Antibody variants against the probable Fe(2+)-trafficking protein

The target was the probable Fe(2+)-trafficking protein: MSRTVNCRKFKQELEGLDFPPMPGAKGQDIFENVSKKAWQEWLSHQTMLINEKHLNMMDLTDRTYLNQQMDKFLSGEEYDQAEGYVAPEK

The starting antibody Fv, numbered sequentially along its heavy and light chains, was: VH: QVQLVQSGAEVKKPGASVKVSCKAFGYNFIADNIHWVRQAPGQGLEWVGWIFPRKGQTKYAQKFQGRVTMTRDTSISTAYMELSRLRSDDTAVYYCARTPNYYDPNFDVVWGQGTMVTVSS VL: DIQMTQSPSSVSASVGDRVTIACRASQDIDDYLNWYQQRPGKAPQLLIYAANYLASGVPSRFSGSGSGTDFTLTINSLQPEDFATYYCQQIGSEPLTFGGGTKLEIK

All structures and outcomes described here were predicted by computation, and none was checked by experiment.

The first design combined light D31G in CDR-L1 with light G92H in CDR-L3. Light Asp31 had rested against target Pro23, and the backbone of light Gly92 had hydrogen-bonded to target Arg63. Next to the starting antibody, the variant was predicted to bind better, and it became the working design, the base for further mutations. Light Gly31 only grazed target Pro23 and Gly24, while light His92 kept the backbone bond. Removing a carboxylate from beside a nonpolar ring may have helped, though the mutations were not separated.

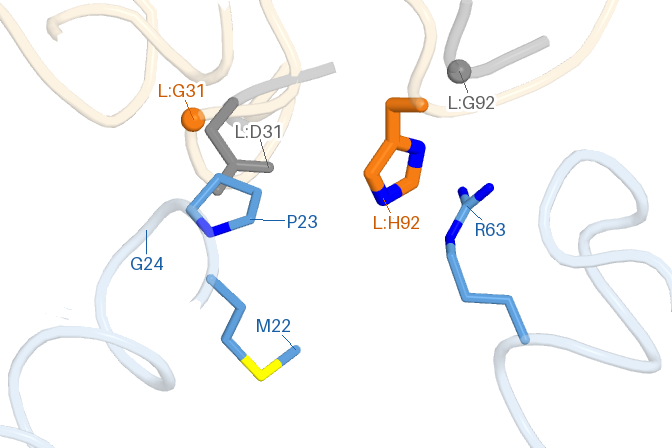
Light D31G and G92H near target Met22, Pro23, Gly24 and Arg63, with old side chains gray, new ones orange and target residues blue. In every panel, a dashed line is a polar contact in that particular model; the text follows the consensus of the predictions, so the two can differ.

Heavy F52Y, heavy Y103F and light Y32F each added or removed a hydroxyl. Heavy Phe52 in CDR-H2 had lain against target Leu55 and Asn56, heavy Tyr103 in CDR-H3 against target Pro23, and light Tyr32 against target Pro23 and Arg63. Relative to the working design, this variant was expected to bind worse, and it was set aside. It could not be placed reliably on the target, so contacts offered no explanation.

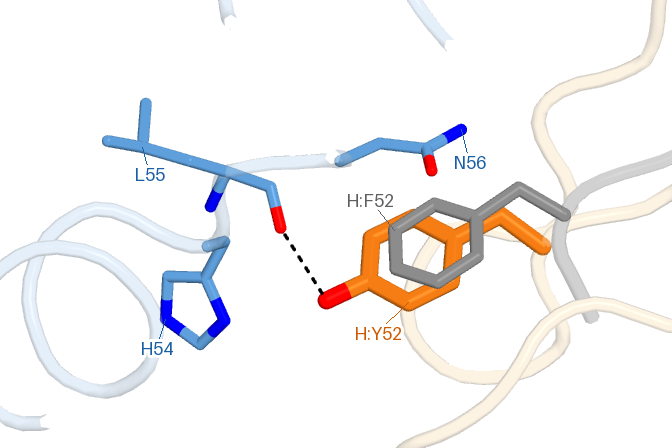
Heavy F52Y beside target His54, Leu55 and Asn56.

The next design carried heavy R54L, heavy Y102I and light Y53R. Heavy Arg54 had touched target His54, heavy Tyr102 had no steady partner, and light Tyr53 in CDR-L2 had contacted target Phe19 and Pro20, hydrogen-bonding to the latter's backbone. With these mutations in place, the working design was predicted to be outperformed, and all were kept. Heavy Leu54 still met target His54, light Arg53 retained only target Phe19, and heavy Ile102 reached target Ile50. That added hydrophobic contact with a helix plausibly contributed.

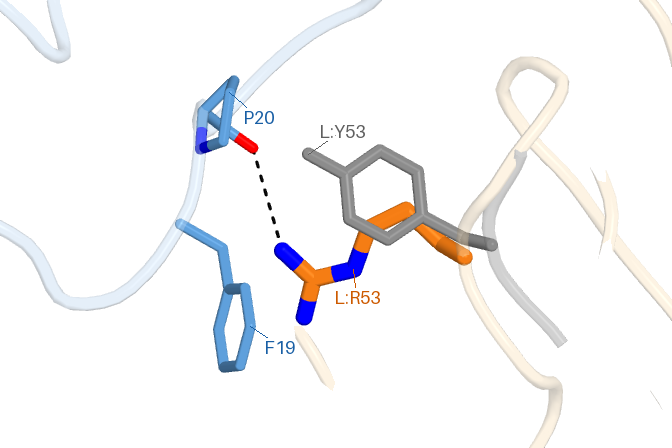
Light Y53R beside target Phe19 and Pro20.

Heavy F52M replaced the ring lying on target Leu55 and Asn56 with a flexible thioether. It left predicted binding about the same and was not adopted. The methionine touched both residues and target His54, although heavy Asn33 and Trp50 lost contact with target Met58. A sizeable nonpolar side chain could apparently stand in for the ring.

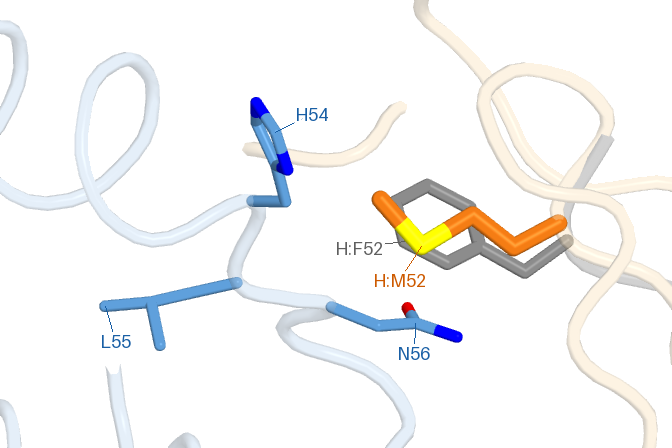
Heavy F52M beside target His54, Leu55 and Asn56.

Heavy K55F was tried with light Y32V and R53S. Heavy Lys55 had formed a salt bridge with target Asp62 and a hydrogen bond to the backbone of target His54. Light Tyr32 had touched target Pro23 and Arg63, and light Arg53 target Phe19. In the working design, the set seemed highly unfavorable to modelled binding, and it was dropped. No dependable pose emerged, but phenylalanine could not have supplied the lysine's polar interactions, a likely part of the cost.

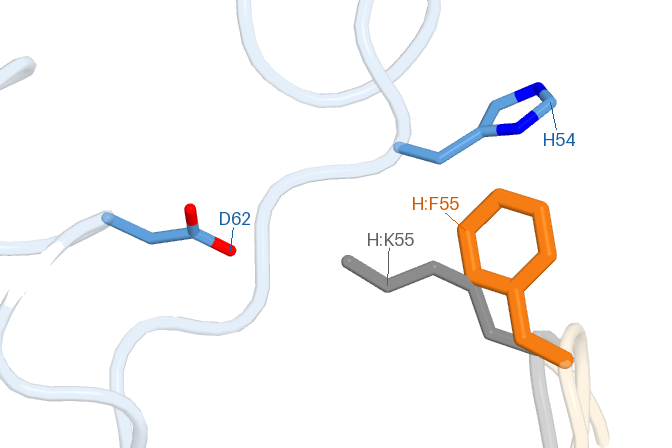
Heavy K55F laid onto the earlier design's pose, with target His54 and Asp62.

Heavy K59Y and light G31S altered a CDR-H2 lysine salt-bridged to target Asp59 and the glycine skimming target Pro23 and Gly24. Next to the working design, the variant was predicted to bind worse and was not kept. Heavy Tyr59 found no lasting partner, light Ser31 pressed on target Pro23, and light Asp30 lost its backbone hydrogen bond with target Gly24. Either the missing salt bridge or the disturbed loop could have been responsible.

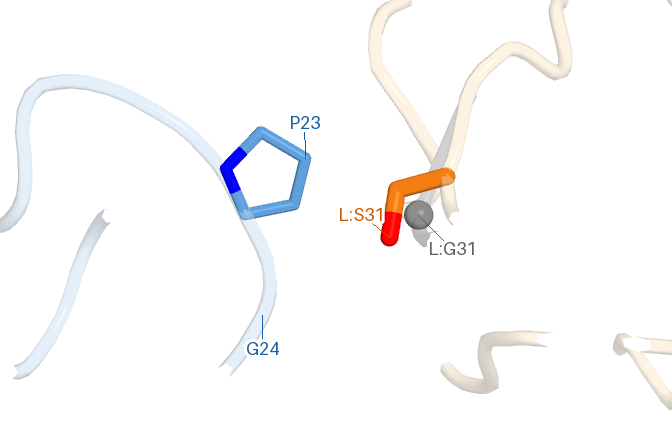
Light G31S beside target Pro23 and Gly24.

Another design joined heavy F52L and L54F with light D30K. Heavy Phe52 had covered target Leu55 and Asn56, heavy Leu54 had met target His54, and light Asp30 had hydrogen-bonded to the target backbone at Gly24 and Ala25. Relative to the working design, it was expected to bind far worse and was discarded. Without a trustworthy pose, the effects of reshaping CDR-H2 and reversing a CDR-L1 charge could not be told apart.

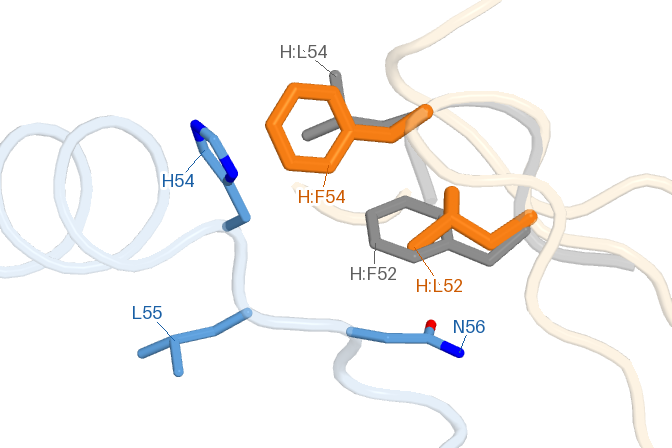
Heavy L54F and F52L laid onto the earlier design's pose, with target His54, Leu55 and Asn56.

Heavy F52M, at the contact with target Leu55 and Asn56, was then paired with light I91P, at an isoleucine that only brushed target Met58 and Arg63. Against this pair, the working design remained much the better predicted binder and was retained. The variant's placement was uncertain. Since heavy F52M alone had been neutral, the proline was the likelier cause, alone or in combination, perhaps by constraining the CDR-L3 backbone.

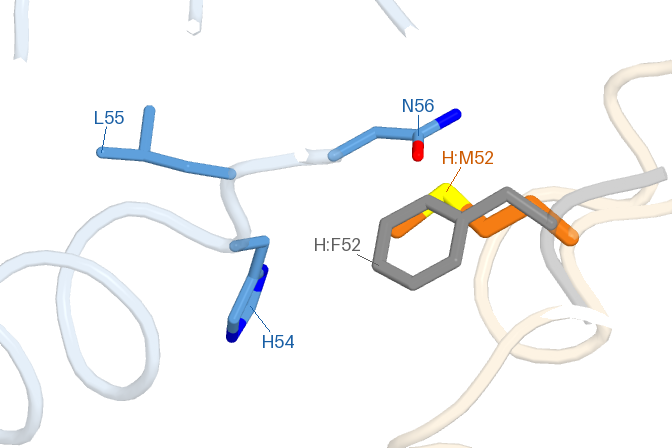
Heavy F52M with target His54, Leu55 and Asn56.

Light D30G and Y32L replaced the aspartate bonded to target Gly24 and Ala25 and the tyrosine lying against target Pro23 and Arg63. They made computed binding no different overall and were not carried forward. Light Gly30 lost steady contact, and light Leu32 scarcely reached target Arg63. New interactions may have compensated, as light Arg53 bonded to the backbone of target Pro21 and light Ser67 met target Pro23.

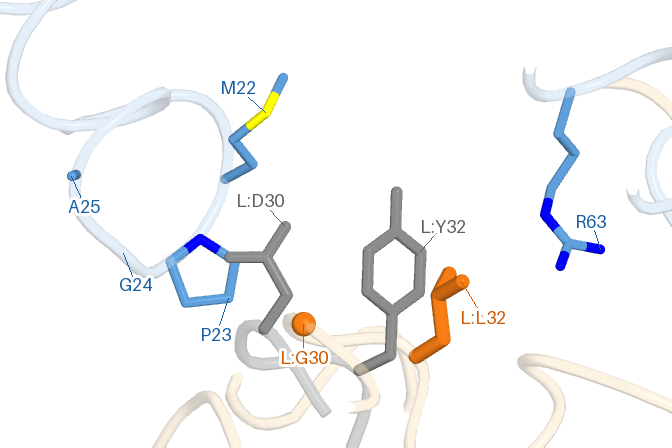
Light Y32L and D30G near target Met22, Pro23, Gly24, Ala25 and Arg63.

Heavy L54R and light A50H changed residues touching target His54 and Pro23, respectively. Placed in the working design, they appeared favorable to predicted binding, and both were kept. Each new side chain retained its predecessor's partner, but heavy Tyr103 left target Pro23 to lie against target Met57 and hydrogen-bond to target Asn67. The bulkier light His50 may have encouraged this rearrangement, though the arginine could also have contributed.

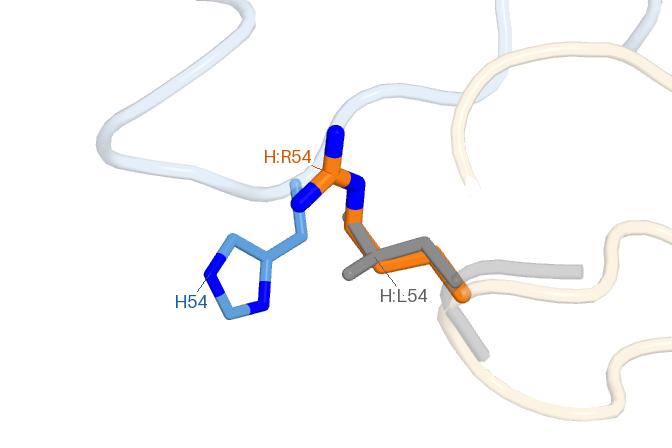
Heavy L54R beside target His54.

Heavy K55L and light G31N came next. The lysine had engaged target His54 and Asp62, while the glycine had lightly touched target Pro23. Next to the working design, the variant was predicted to bind far worse, and it was rejected. The pose shifted, with heavy Leu55 hardly reaching target His54, light Asn31 resting on target Pro23, and heavy Tyr103 losing its bond to target Asn67. Loss of the lysine's salt bridge and hydrogen bond probably mattered, although its effect was not isolated.

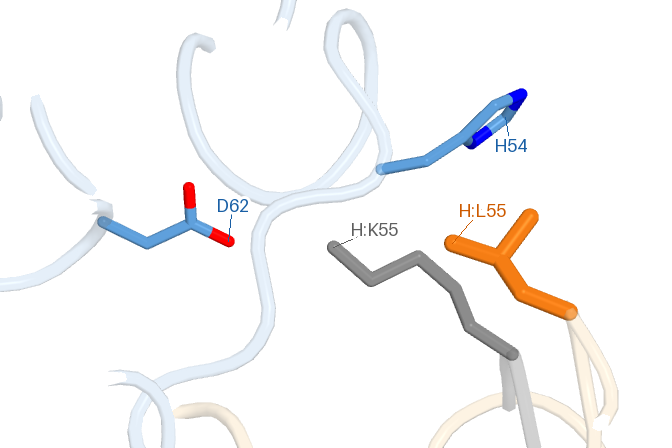
Heavy K55L near target His54 and Asp62.

Heavy A31N, at a CDR-H1 position without steady target contact, was combined with light H50A, at the histidine against target Pro23. With these mutations made, the working design was still the better predicted binder and stayed in place. Heavy Asn31 gained no partner, and light Ala50 still touched target Pro23. Heavy Tyr103, however, returned to that proline and gave up target Met22, Met57 and Asn67, supporting the idea that light His50 helped position it.

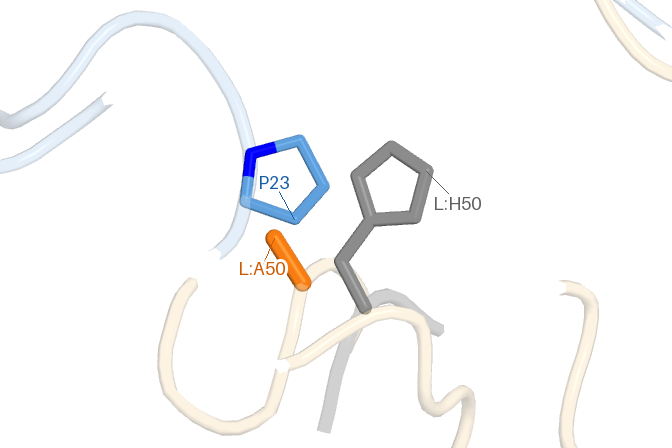
Light H50A beside target Pro23.

Light S93T added a methyl group to a CDR-L3 serine in glancing contact with target Leu60. It made no appreciable difference to predicted binding and was left out. The threonine had no persistent contact, suggesting that this position contributed little.

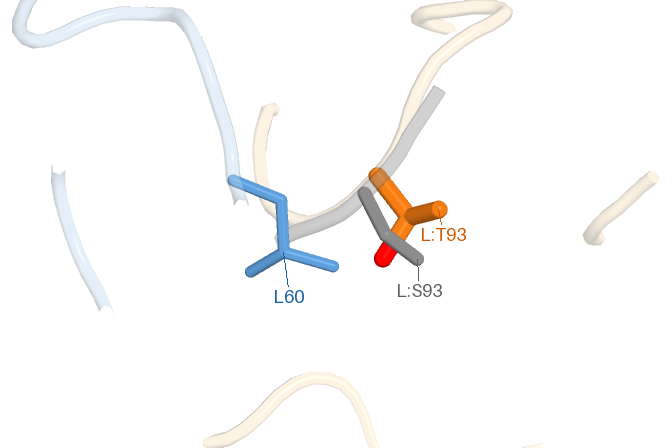
Light S93T near target Leu60.

Light P95S replaced a CDR-L3 proline that had no steady contact with the target. In the working design it seemed favorable to modelled binding, and it was adopted. The serine also lacked a partner, but heavy Trp50 gained contact with target Asn56, heavy Asn101 hydrogen-bonded to target Gln46, and heavy Tyr103 met target Arg63. The benefit was presumably indirect, with a freer loop letting the neighboring heavy chain settle.

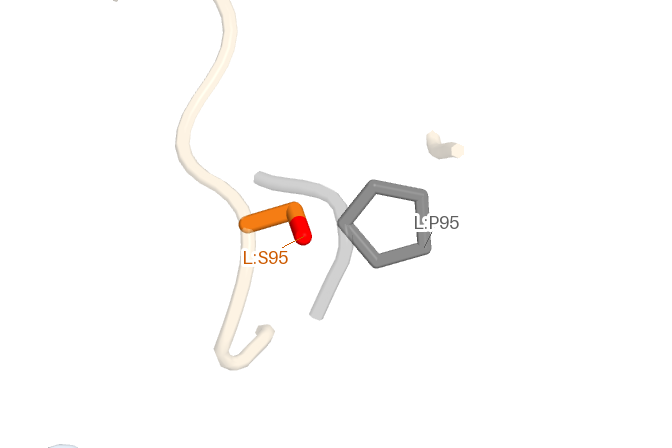
Light P95S, with no target residue close enough to be drawn.

Heavy F52S put a small polar side chain in place of the ring on target Leu55 and Asn56. Next to the working design, the variant was predicted to bind far worse and was abandoned. The serine kept only target Asn56, heavy Lys55 lost its bonds to target His54 and Asp62, and heavy His35 parted from target Met58. Given the tolerance for methionine, nonpolar bulk here probably supported the surrounding contacts.

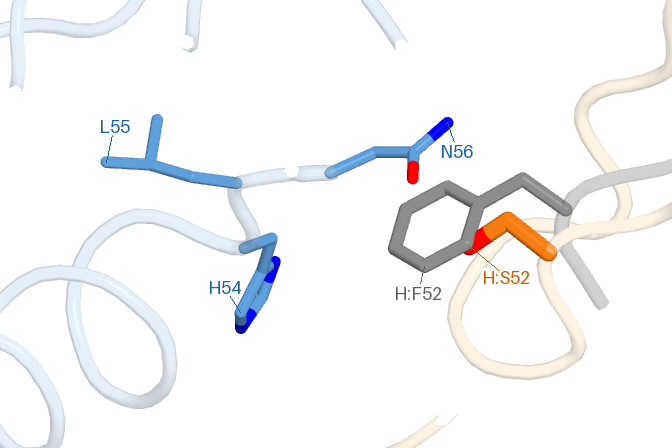
Heavy F52S beside target His54, Leu55 and Asn56.

The best design carried heavy Y102I and light D31G, A50H, Y53R, G92H and P95S, with heavy position 54 back at arginine. It was predicted to bind far better than the start, through a confidently modelled interface.

Its sequence was: VH: QVQLVQSGAEVKKPGASVKVSCKAFGYNFIADNIHWVRQAPGQGLEWVGWIFPRKGQTKYAQKFQGRVTMTRDTSISTAYMELSRLRSDDTAVYYCARTPNIYDPNFDVVWGQGTMVTVSS VL: DIQMTQSPSSVSASVGDRVTIACRASQDIDGYLNWYQQRPGKAPQLLIYHANRLASGVPSRFSGSGSGTDFTLTINSLQPEDFATYYCQQIHSESLTFGGGTKLEIK

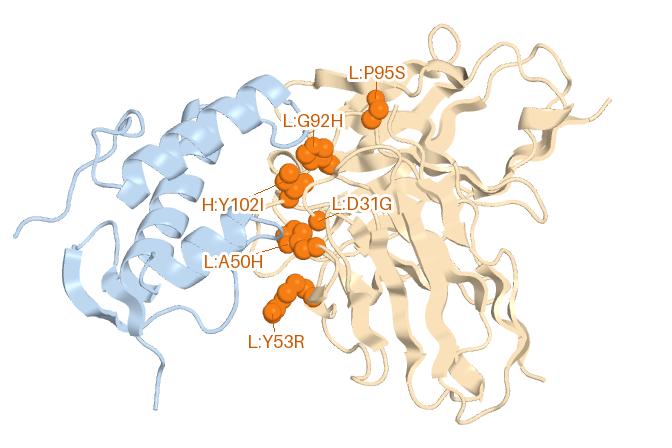
The final complex, with the target pale blue, the antibody pale orange and side chains differing from the start as orange spheres.

Overall, the predictions favored a heavy chain gripping the target loop from His54 to Asp59. This called for a large nonpolar side chain at heavy 52 and, apparently, lysine at heavy 55 to pair with target Asp62. Heavy Asn33 and Gln57 offered amide hydrogen bonds to target Asn56, while heavy His35, heavy Trp50 and light Leu96 surrounded target Met58. Heavy Asn101 and Tyr103 lay against target Met57 and hydrogen-bonded to the flanking helices.

On the light chain, the favored designs placed glycine at 31 and histidine at 50 near target Pro23 and kept a backbone bond from position 92 to target Arg63, though these residues arrived in combinations. Serine at light 95 was the only predicted gain traced to a single mutation. The predictions argued against a small polar residue at heavy 52 and, less directly, against hydrophobic replacements for heavy Lys55 and proline at light 91.